The site on this glycosyltransferase family 92 protein from Lactuca posed a mixed chemical problem. Formed mostly from loops, it set a cluster of carboxylates beside a surface of hydrophobic side chains and histidines, so an antibody Fv had to accommodate both charged and nonpolar groups.

Target sequence: MWHVRLLNTPFNPKVVYDGHPTLFTIKLYHGGEFTKYPDVRYIDGTVNYVDMVDIDEFSVHELDAIMKGFRYGFPPVIYYHFLVPGGDFHFGLRPLGNDQDVANFSQYASEHKVMKVYTECNVRVSGLSILSM

Starting Fv: VH: DVQLQESGPSLVKPSQTLSLTCSVTGDIVRARGWSWIRKFPGNRLEYMGYVRKNGETIYNPSLKSRISITRDTSKNQYYLDLNSVTTEDTATYYCANGTLVYWGQGTLVTVSA VL: DIVLTQSPATLSVTPGNSVSLSCRASQSLLLFLHWYQQKSHESPRLLIKAISTRDSGIPSRFSGSGSGTDFTLSINSVETEDFGMYFCQQSKSTHPTFGGGTKLEIK

Modelled complex:
């Protein structure tokens, strides 16, 4: 069962998750936005850690529940991305919006134990949203 | 919302197999891990076992020789079989999700001659 | 098995007063200690996860604390709907265990 880590709490995922192959931590970047190409960065956001997330229980619905805990409303829609471990925003940023995306994410989470997830709150404008792919 | 409901016999004779069904609505049995827990007279809770999303089972060592947890994804149900029961297996049985957040209402099973 | 010892076994309290319930573990649990409430004829309800994090919808009068092997559930200004059983539960091992429970009853 996941929980949001208190600020400034020491945490060593190798120690805490020893013997728990399905548990991992989300480093959650929220309340910000991505800048445009070519120098893509996530700006104006806050970082929180979500511990004891379970690969066997995780879905986009669980991300929505986490965001409700931070008191985000859901109009407009919240979009999620994860960063492939060791990747950069140009080539390593992946969508996290459906069951296949969760399956891809979970493969990395089983090995790396800390996964970076980025949120953005987009209002639909003329053109495409990230989730429309 | 996720809802779980236990069903099965309320009375079982010693040496028989106790068989219970958990019916799940609001979620997909294949998509999660699922647990069985029991509460004895005197309010002692015992975790019985768990089936992972991938089908792997993990059982309480004290029950390992007698317990089986299975699932039927087409019926969206999972099951408990407890073999060779005695009066000491009299308890209220609960189904729950893998993280023990969502619980069924519980069903009392009495083992008596 | 990891043994959880809860004390007291029964706690009689007048509504409006505050109480503390103890859970002691046979080994260090890190953050893997949770608290459940069970009222008569109901299923267990998660109150506190990971020592101190309230589950969604749990009133702020419930709080959890502790570390290592010693943990406490505190109820500030007990209300009449709070009477019932309280269990601690560990998930540090692959087979979770529960404490023996504390019965909270009206004085």
């Amino acid at each position: 069962m996941w929980h949001v880590r208190l600020l400034n709490t020491p945490f060593n995922p190798k120690v805490v998750y020893d013997g728990h192959p399905t548990l991992f931590t989300i480093k959650l970047y929220h309340g910000g936005e991505f800048t445009k190409y070519p120098d893509v960065r996530y700006i104006d956001g806050t970082v929180n850690y979500v511990d004891m997330v379970d690969i066997d229980e995780f879905s986009v619905h669980e991300l929505d529940a986490i965001m409700k805990g931070f008191r985000y409303g859901f109009p407009p829609v919240i979009y999620y991305h994860f960063l492939v471990p060791g990747g950069d925003f140009h080539f390593g940023l992946r969508p996290l919006g459906n069951d296949q995306d969760v399956a891809n994410f979970s493969q990395y989470a089983s090995e790396h134990k800390v996964m970076k997830v980025y949120t953005e709150c987009n209002v639909r404008v003329s053109g495409l949203s990230i989730l429309s792919m | 919302d996720v809802q779980l409901q236990e069903s099965g016999p309320s009375l079982v004779k010693p040496s028989q197999t106790l068989s219970l069904t958990c019916s799940v609505t609001g979620d997909i049995v294949r998509a999660r891990g699922w647990s069985w827990i029991r509460k004895f007279p005197g309010n002692r809770l015992e975790y019985m076992g768990y089936v992972r999303k991938n089908g792997e089972t993990i059982y309480n060592p004290s029950l390992k020789s007698r317990i089986s947890i299975t699932r039927d994804t087409s019926k969206n149900q999972y099951y408990l079989d407890l073999n060779s029961v005695t009066t000491e297996d009299t308890a209220t049985y609960y189904c729950a999700n893998g993280t023990l957040v969502y619980w069924g209402q519980g069903t009392l099973v009495t083992v008596s001659a | 098995d990891i043994v959880l010892t809860q004390s007291p076994a029964t706690l009689s309290v007048t509504p409006g007063n505050s109480v503390s319930l103890s859970c002691r573990a046979s080994q260090s649990l890190l953050l893997f200690l949770h608290w459940y409430q069970q009222k008569s004829h109901e299923s267990p309800r998660l109150l506190i996860k990971a020592i101190s994090t309230r589950d969604s919808g749990i009133p702020s009068r419930f709080s959890g604390s502790g570390s290592g092997t010693d943990f406490t559930l505190s109820i500030n200004s007990v209300e009449t709907e709070d009477f019932g059983m309280y269990f601690c539960q560990q998930s540090k091992s692959t087979h979770p265990t529960f404490g023996g429970g504390t019965k909270l009853e009206i004085k």

Residues were numbered sequentially along each chain, not by an antibody scheme. All structures and changes in binding were computational predictions, and none was checked by experiment.

At the start, the heavy chain faced target Asp56 and Glu57, while the light chain lay against target Met1 to His3 and a patch around Val16. Each mutant was built from, and compared with, the best design so far, termed the current lead.

## Heavy-chain Tyr50Lys

Predicted binding was stronger with heavy-chain Tyr50Lys, and this mutant became the current lead. The CDR-H2 tyrosine had hydrogen-bonded to target Asp56, whereas lysine made no persistent contact. Heavy-chain Lys53 lost its hydrogen bond to the target Ile55 backbone, but heavy-chain Arg32 gained salt bridges to target Glu57 and Glu62. The benefit was probably indirect, perhaps reflecting added positive charge near an acidic surface.

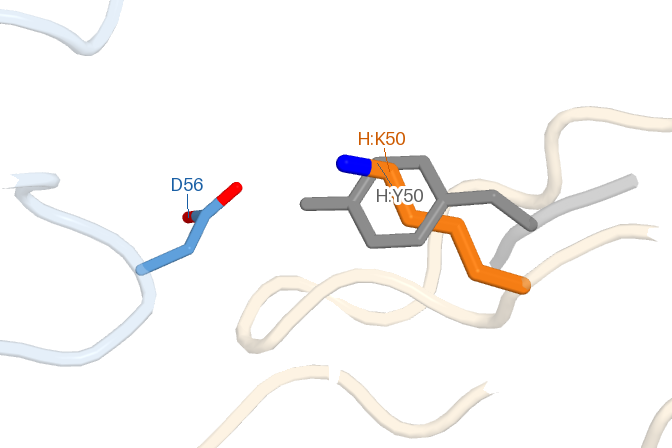
Heavy-chain Tyr50Lys near target Asp56, with the old side chain in gray, the new in orange and the target in blue. Dashes in these pictures mark polar contacts in a single prediction; the text follows the consensus of the predictions, so the two can differ.

## Light-chain Ala50Gln

Light-chain Ala50Gln, in CDR-L2, lowered predicted affinity and was discarded. Alanine had rested against target His3. Glutamine hydrogen-bonded to His3 and the Met1 backbone and reached Met52, but light-chain Lys49 stopped packing against target Trp2 and His3, and light-chain Thr53 lost its hydrogen bond to His3. The longer side chain seemed to gain contacts at its neighbors' expense.

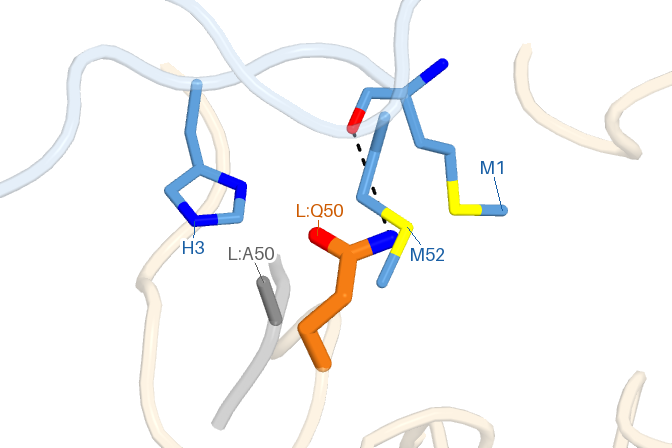
Light-chain Ala50Gln with target Met1, His3 and Met52.

## Heavy-chain Gly33Asn

The CDR-H1 edit heavy-chain Gly33Asn was expected to hurt binding and was not kept. Asparagine preserved glycine's backbone hydrogen bond to target Glu57 and added packing against Asp56. The salt bridges of heavy-chain Arg32 disappeared, however, suggesting that the side chain disturbed the loop's fit.

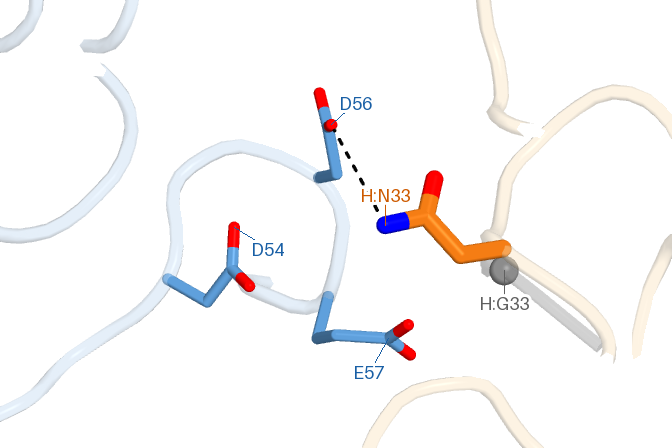
Heavy-chain Gly33Asn with target Asp54, Asp56 and Glu57.

## Heavy-chain Gly33Leu

With heavy-chain Gly33Leu, predicted binding was weaker, so glycine stayed. Leucine also kept the backbone bond and touched target Asp56. Heavy-chain Arg32 traded its salt bridges for a hydrogen bond to target Ser59, and light-chain Thr53 lost its bond to target His3. A bulky hydrocarbon was plausibly a poor neighbor for carboxylates, which favor hydration.

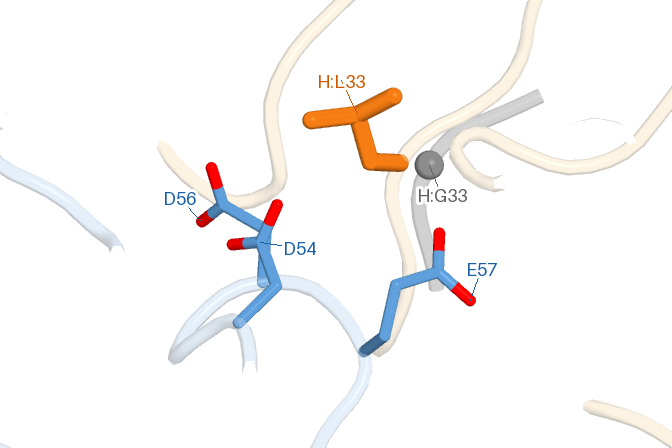
Heavy-chain Gly33Leu beside target Asp54, Asp56 and Glu57.

## Heavy-chain Gly98Asn with light-chain Lys49Arg and Ala50Glu

Combining heavy-chain Gly98Asn with light-chain Lys49Arg and Ala50Glu made predicted affinity fall sharply, and the current lead stood. In CDR-H3, Asn98 lacked glycine's backbone hydrogen bond to target Glu57. The framework Arg49 still contacted target Met1 and the Trp2 backbone but no longer packed on Trp2 or His3. Glu50 only grazed the target, and light-chain Thr53 came away from His3. Both chains lost contacts, and no single edit could be blamed.

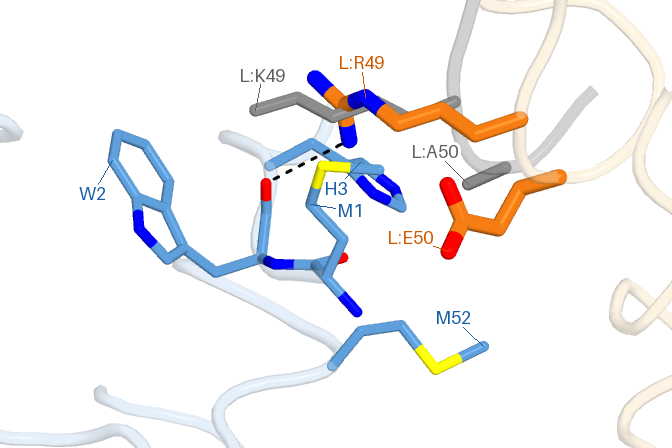
Light-chain Lys49Arg and Ala50Glu with target Met1, Trp2, His3 and Met52.

## Heavy-chain Gly33Asp

Heavy-chain Gly33Asp gave much weaker predicted binding and was rejected. The backbone bond to target Glu57 survived, but the new carboxylate sat close to Asp56 and Glu57, and heavy-chain Arg32 lost its salt bridges. Because the similarly sized, neutral asparagine had cost less, charge repulsion was the likely additional penalty.

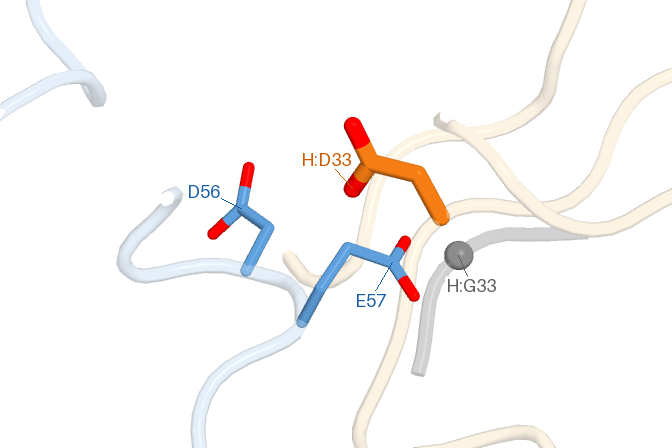
Heavy-chain Gly33Asp with target Asp56 and Glu57.

## Heavy-chain Asn97Ser with light-chain Leu30Val and Ala50Pro

Together, heavy-chain Asn97Ser and light-chain Leu30Val and Ala50Pro were expected to hurt binding badly, and none was retained. The shorter Ser97 lost asparagine's hydrogen bond from CDR-H3 to target Glu57. Val30, like the leucine before it, scarcely met target Val16, while Pro50 packed against target His3 and Met52. The missing hydrogen bond or proline's backbone constraint could have been responsible, but neither was tested alone.

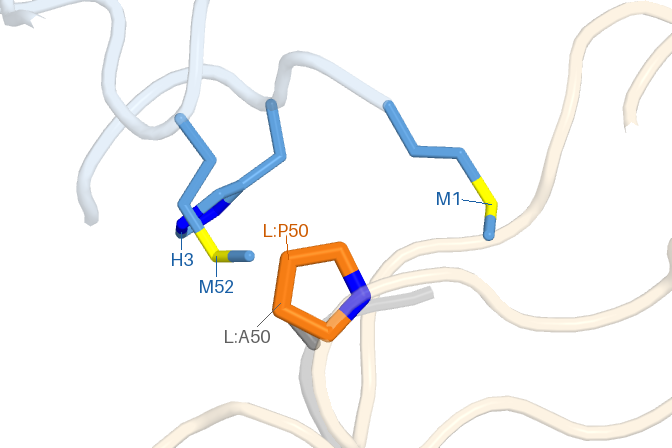
Light-chain Ala50Pro with target Met1, His3 and Met52.

## Heavy-chain Arg32Asp

Predicted affinity fell steeply with heavy-chain Arg32Asp, leaving the current lead unchanged. The CDR-H1 arginine had formed salt bridges with target Glu57 and Glu62. Aspartate still lay against Glu57, apparently turning attraction into repulsion.

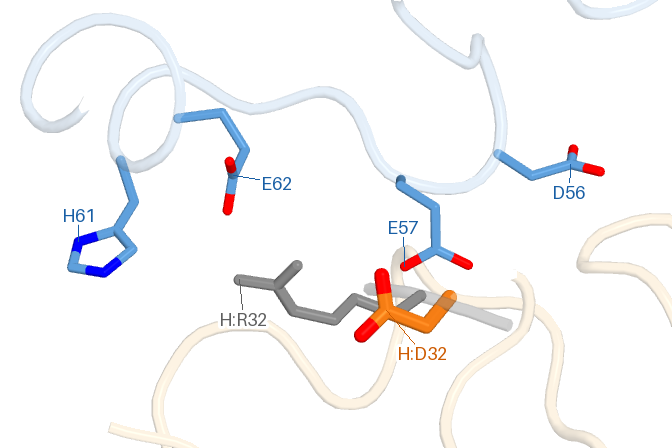
Heavy-chain Arg32Asp with target Asp56, Glu57, His61 and Glu62.

## Light-chain Leu31Met

Light-chain Leu31Met, in CDR-L1, left predicted binding about the same and was not adopted. Leucine had packed against target Phe11, and the more flexible methionine also reached His3, Val16 and Met52. Heavy-chain Arg32 lost its salt bridges, which may have offset the wider packing.

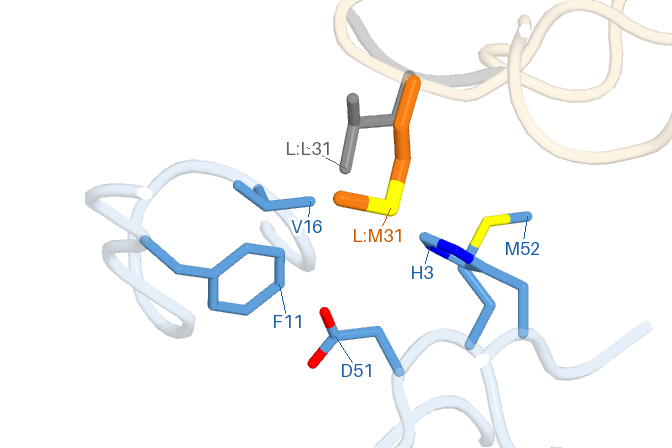
Light-chain Leu31Met with target His3, Phe11, Val16, Asp51 and Met52.

## Heavy-chain Arg32Ile and Thr99Ile with light-chain Lys49His

The mutant carrying heavy-chain Arg32Ile and Thr99Ile with light-chain Lys49His had far weaker predicted binding and was dropped. Ile32 touched target Asp56 and Glu57 but could form no salt bridges, and Ile99 added target Asp54 to threonine's contacts with Met1 and Glu57. His49 lost lysine's packing and backbone hydrogen bond at target Trp2, while light-chain His34 left target Met1. Placing hydrocarbon against acids while removing positive charge was probably costly, although the individual effects were unresolved.

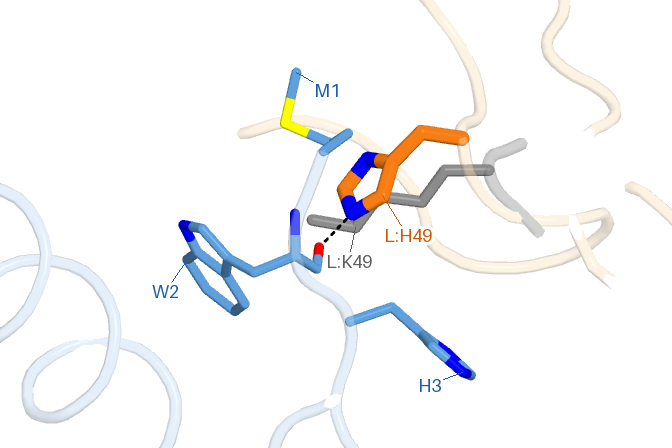
Light-chain Lys49His with target Met1, Trp2 and His3.

## Heavy-chain Gly33Ser and Trp34Ile with light-chain Thr94Asn

Heavy-chain Gly33Ser and Trp34Ile, made with light-chain Thr94Asn, raised predicted affinity, and all three passed into the current lead. Ser33 packed against target Asp56 but lost the backbone bond to Glu57. The other two positions had no lasting target contact before or after. Heavy-chain Asn97 gained packing against Glu57, while heavy-chain Arg32 lost its salt bridges, which were therefore not indispensable. These contacts did not readily explain the gain, and no edit could be credited alone.

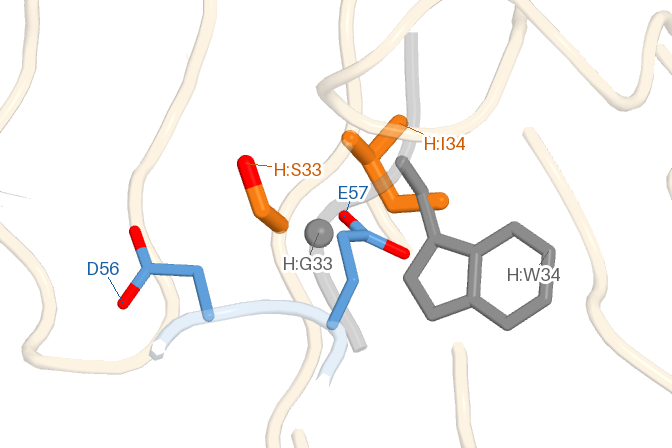
Heavy-chain Gly33Ser and Trp34Ile near target Asp56 and Glu57.

## Light-chain Thr53Phe

Light-chain Thr53Phe was expected to help binding and was carried forward. In the current lead, this CDR-L2 threonine had packed only against target His3. Phenylalanine reached Leu6 as well, although light-chain Ala50 lost contact with His3. The broad ring seemed suited to spanning an imidazole and an aliphatic side chain.

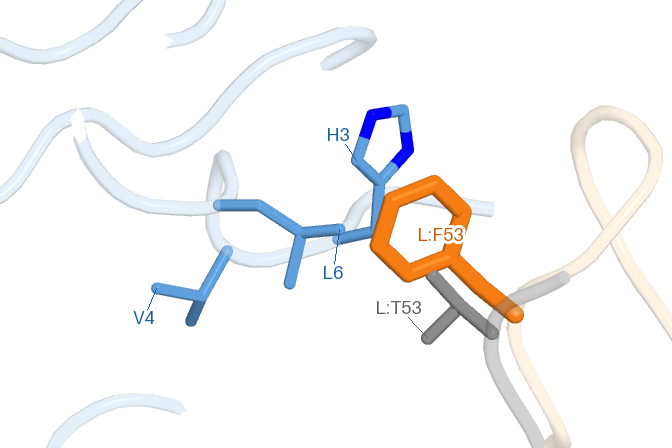
Light-chain Thr53Phe with target His3, Val4 and Leu6.

## Light-chain Phe53Leu

Predicted binding weakened with light-chain Phe53Leu, so phenylalanine remained. Leucine kept the contact with target His3 but, like threonine, missed Leu6. This suggested that the ring's reach or shape mattered beyond hydrophobicity alone.

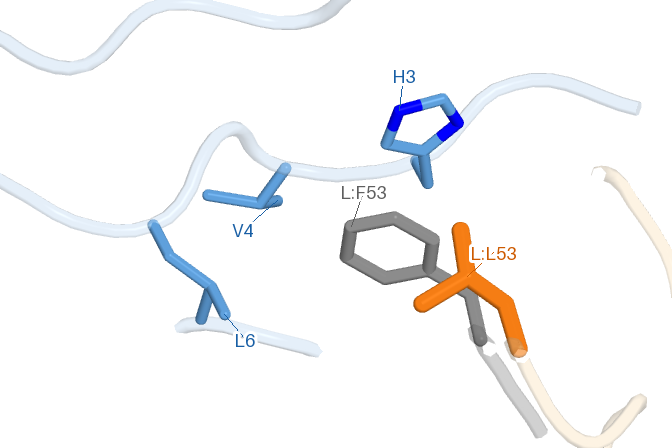
Light-chain Phe53Leu with target His3, Val4 and Leu6.

## Light-chain Leu31Val

Light-chain Leu31Val made no appreciable difference to predicted affinity and was set aside. By this stage leucine only brushed target Phe11, and valine made similarly marginal contact with Phe11, Val16 and Met52. As with methionine, the position appeared tolerant of different hydrophobic side chains.

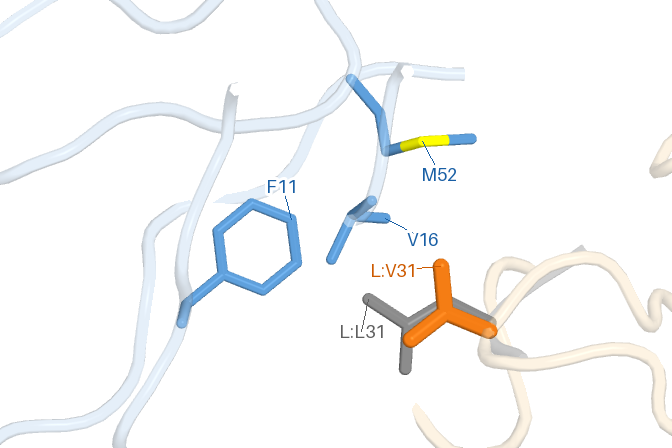
Light-chain Leu31Val with target Phe11, Val16 and Met52.

## The design and its site

The best design carried heavy-chain Gly33Ser, Trp34Ile and Tyr50Lys with light-chain Thr53Phe and Thr94Asn. Its predicted binding was far stronger than that of the starting Fv, and its interface was modelled with confidence.

Final Fv: VH: DVQLQESGPSLVKPSQTLSLTCSVTGDIVRARSISWIRKFPGNRLEYMGKVRKNGETIYNPSLKSRISITRDTSKNQYYLDLNSVTTEDTATYYCANGTLVYWGQGTLVTVSA VL: DIVLTQSPATLSVTPGNSVSLSCRASQSLLLFLHWYQQKSHESPRLLIKAISFRDSGIPSRFSGSGSGTDFTLSINSVETEDFGMYFCQQSKSNHPTFGGGTKLEIK

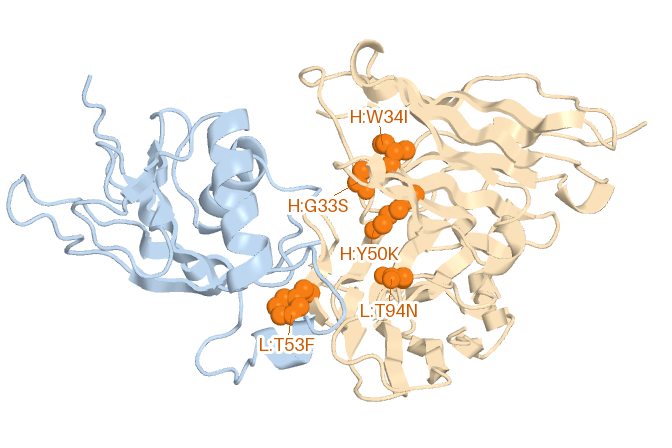
The final complex, with the target in pale blue, the binder in pale orange and side chains differing from the start as orange spheres.

On the target's acidic face, the predictions favored a basic, hydrogen-bonding heavy chain. Arg52 and Lys53 met target Asp56, Arg30 paired with target Asp99, and the Asn97 side chain and Gly98 backbone bonded to target Glu57. Lysine was preferred to tyrosine at heavy-chain position 50, and small residues, glycine or serine in its tested combination, suited position 33.

On the less polar face, they favored an aromatic ring at light-chain position 53, spanning target His3 and Leu6. Light-chain Phe32 covered target Val16, His20, Leu23 and Met52, although it was never varied. Light-chain Lys49 bonded to the target Trp2 backbone and, with light-chain His34 and Leu46, packed around target Met1.

The predictions disfavored carboxylates at heavy-chain positions 32 and 33 most clearly, followed by asparagine or leucine at 33. Every mutant that enlarged light-chain Ala50 also had weaker predicted binding, though only glutamine was tested alone.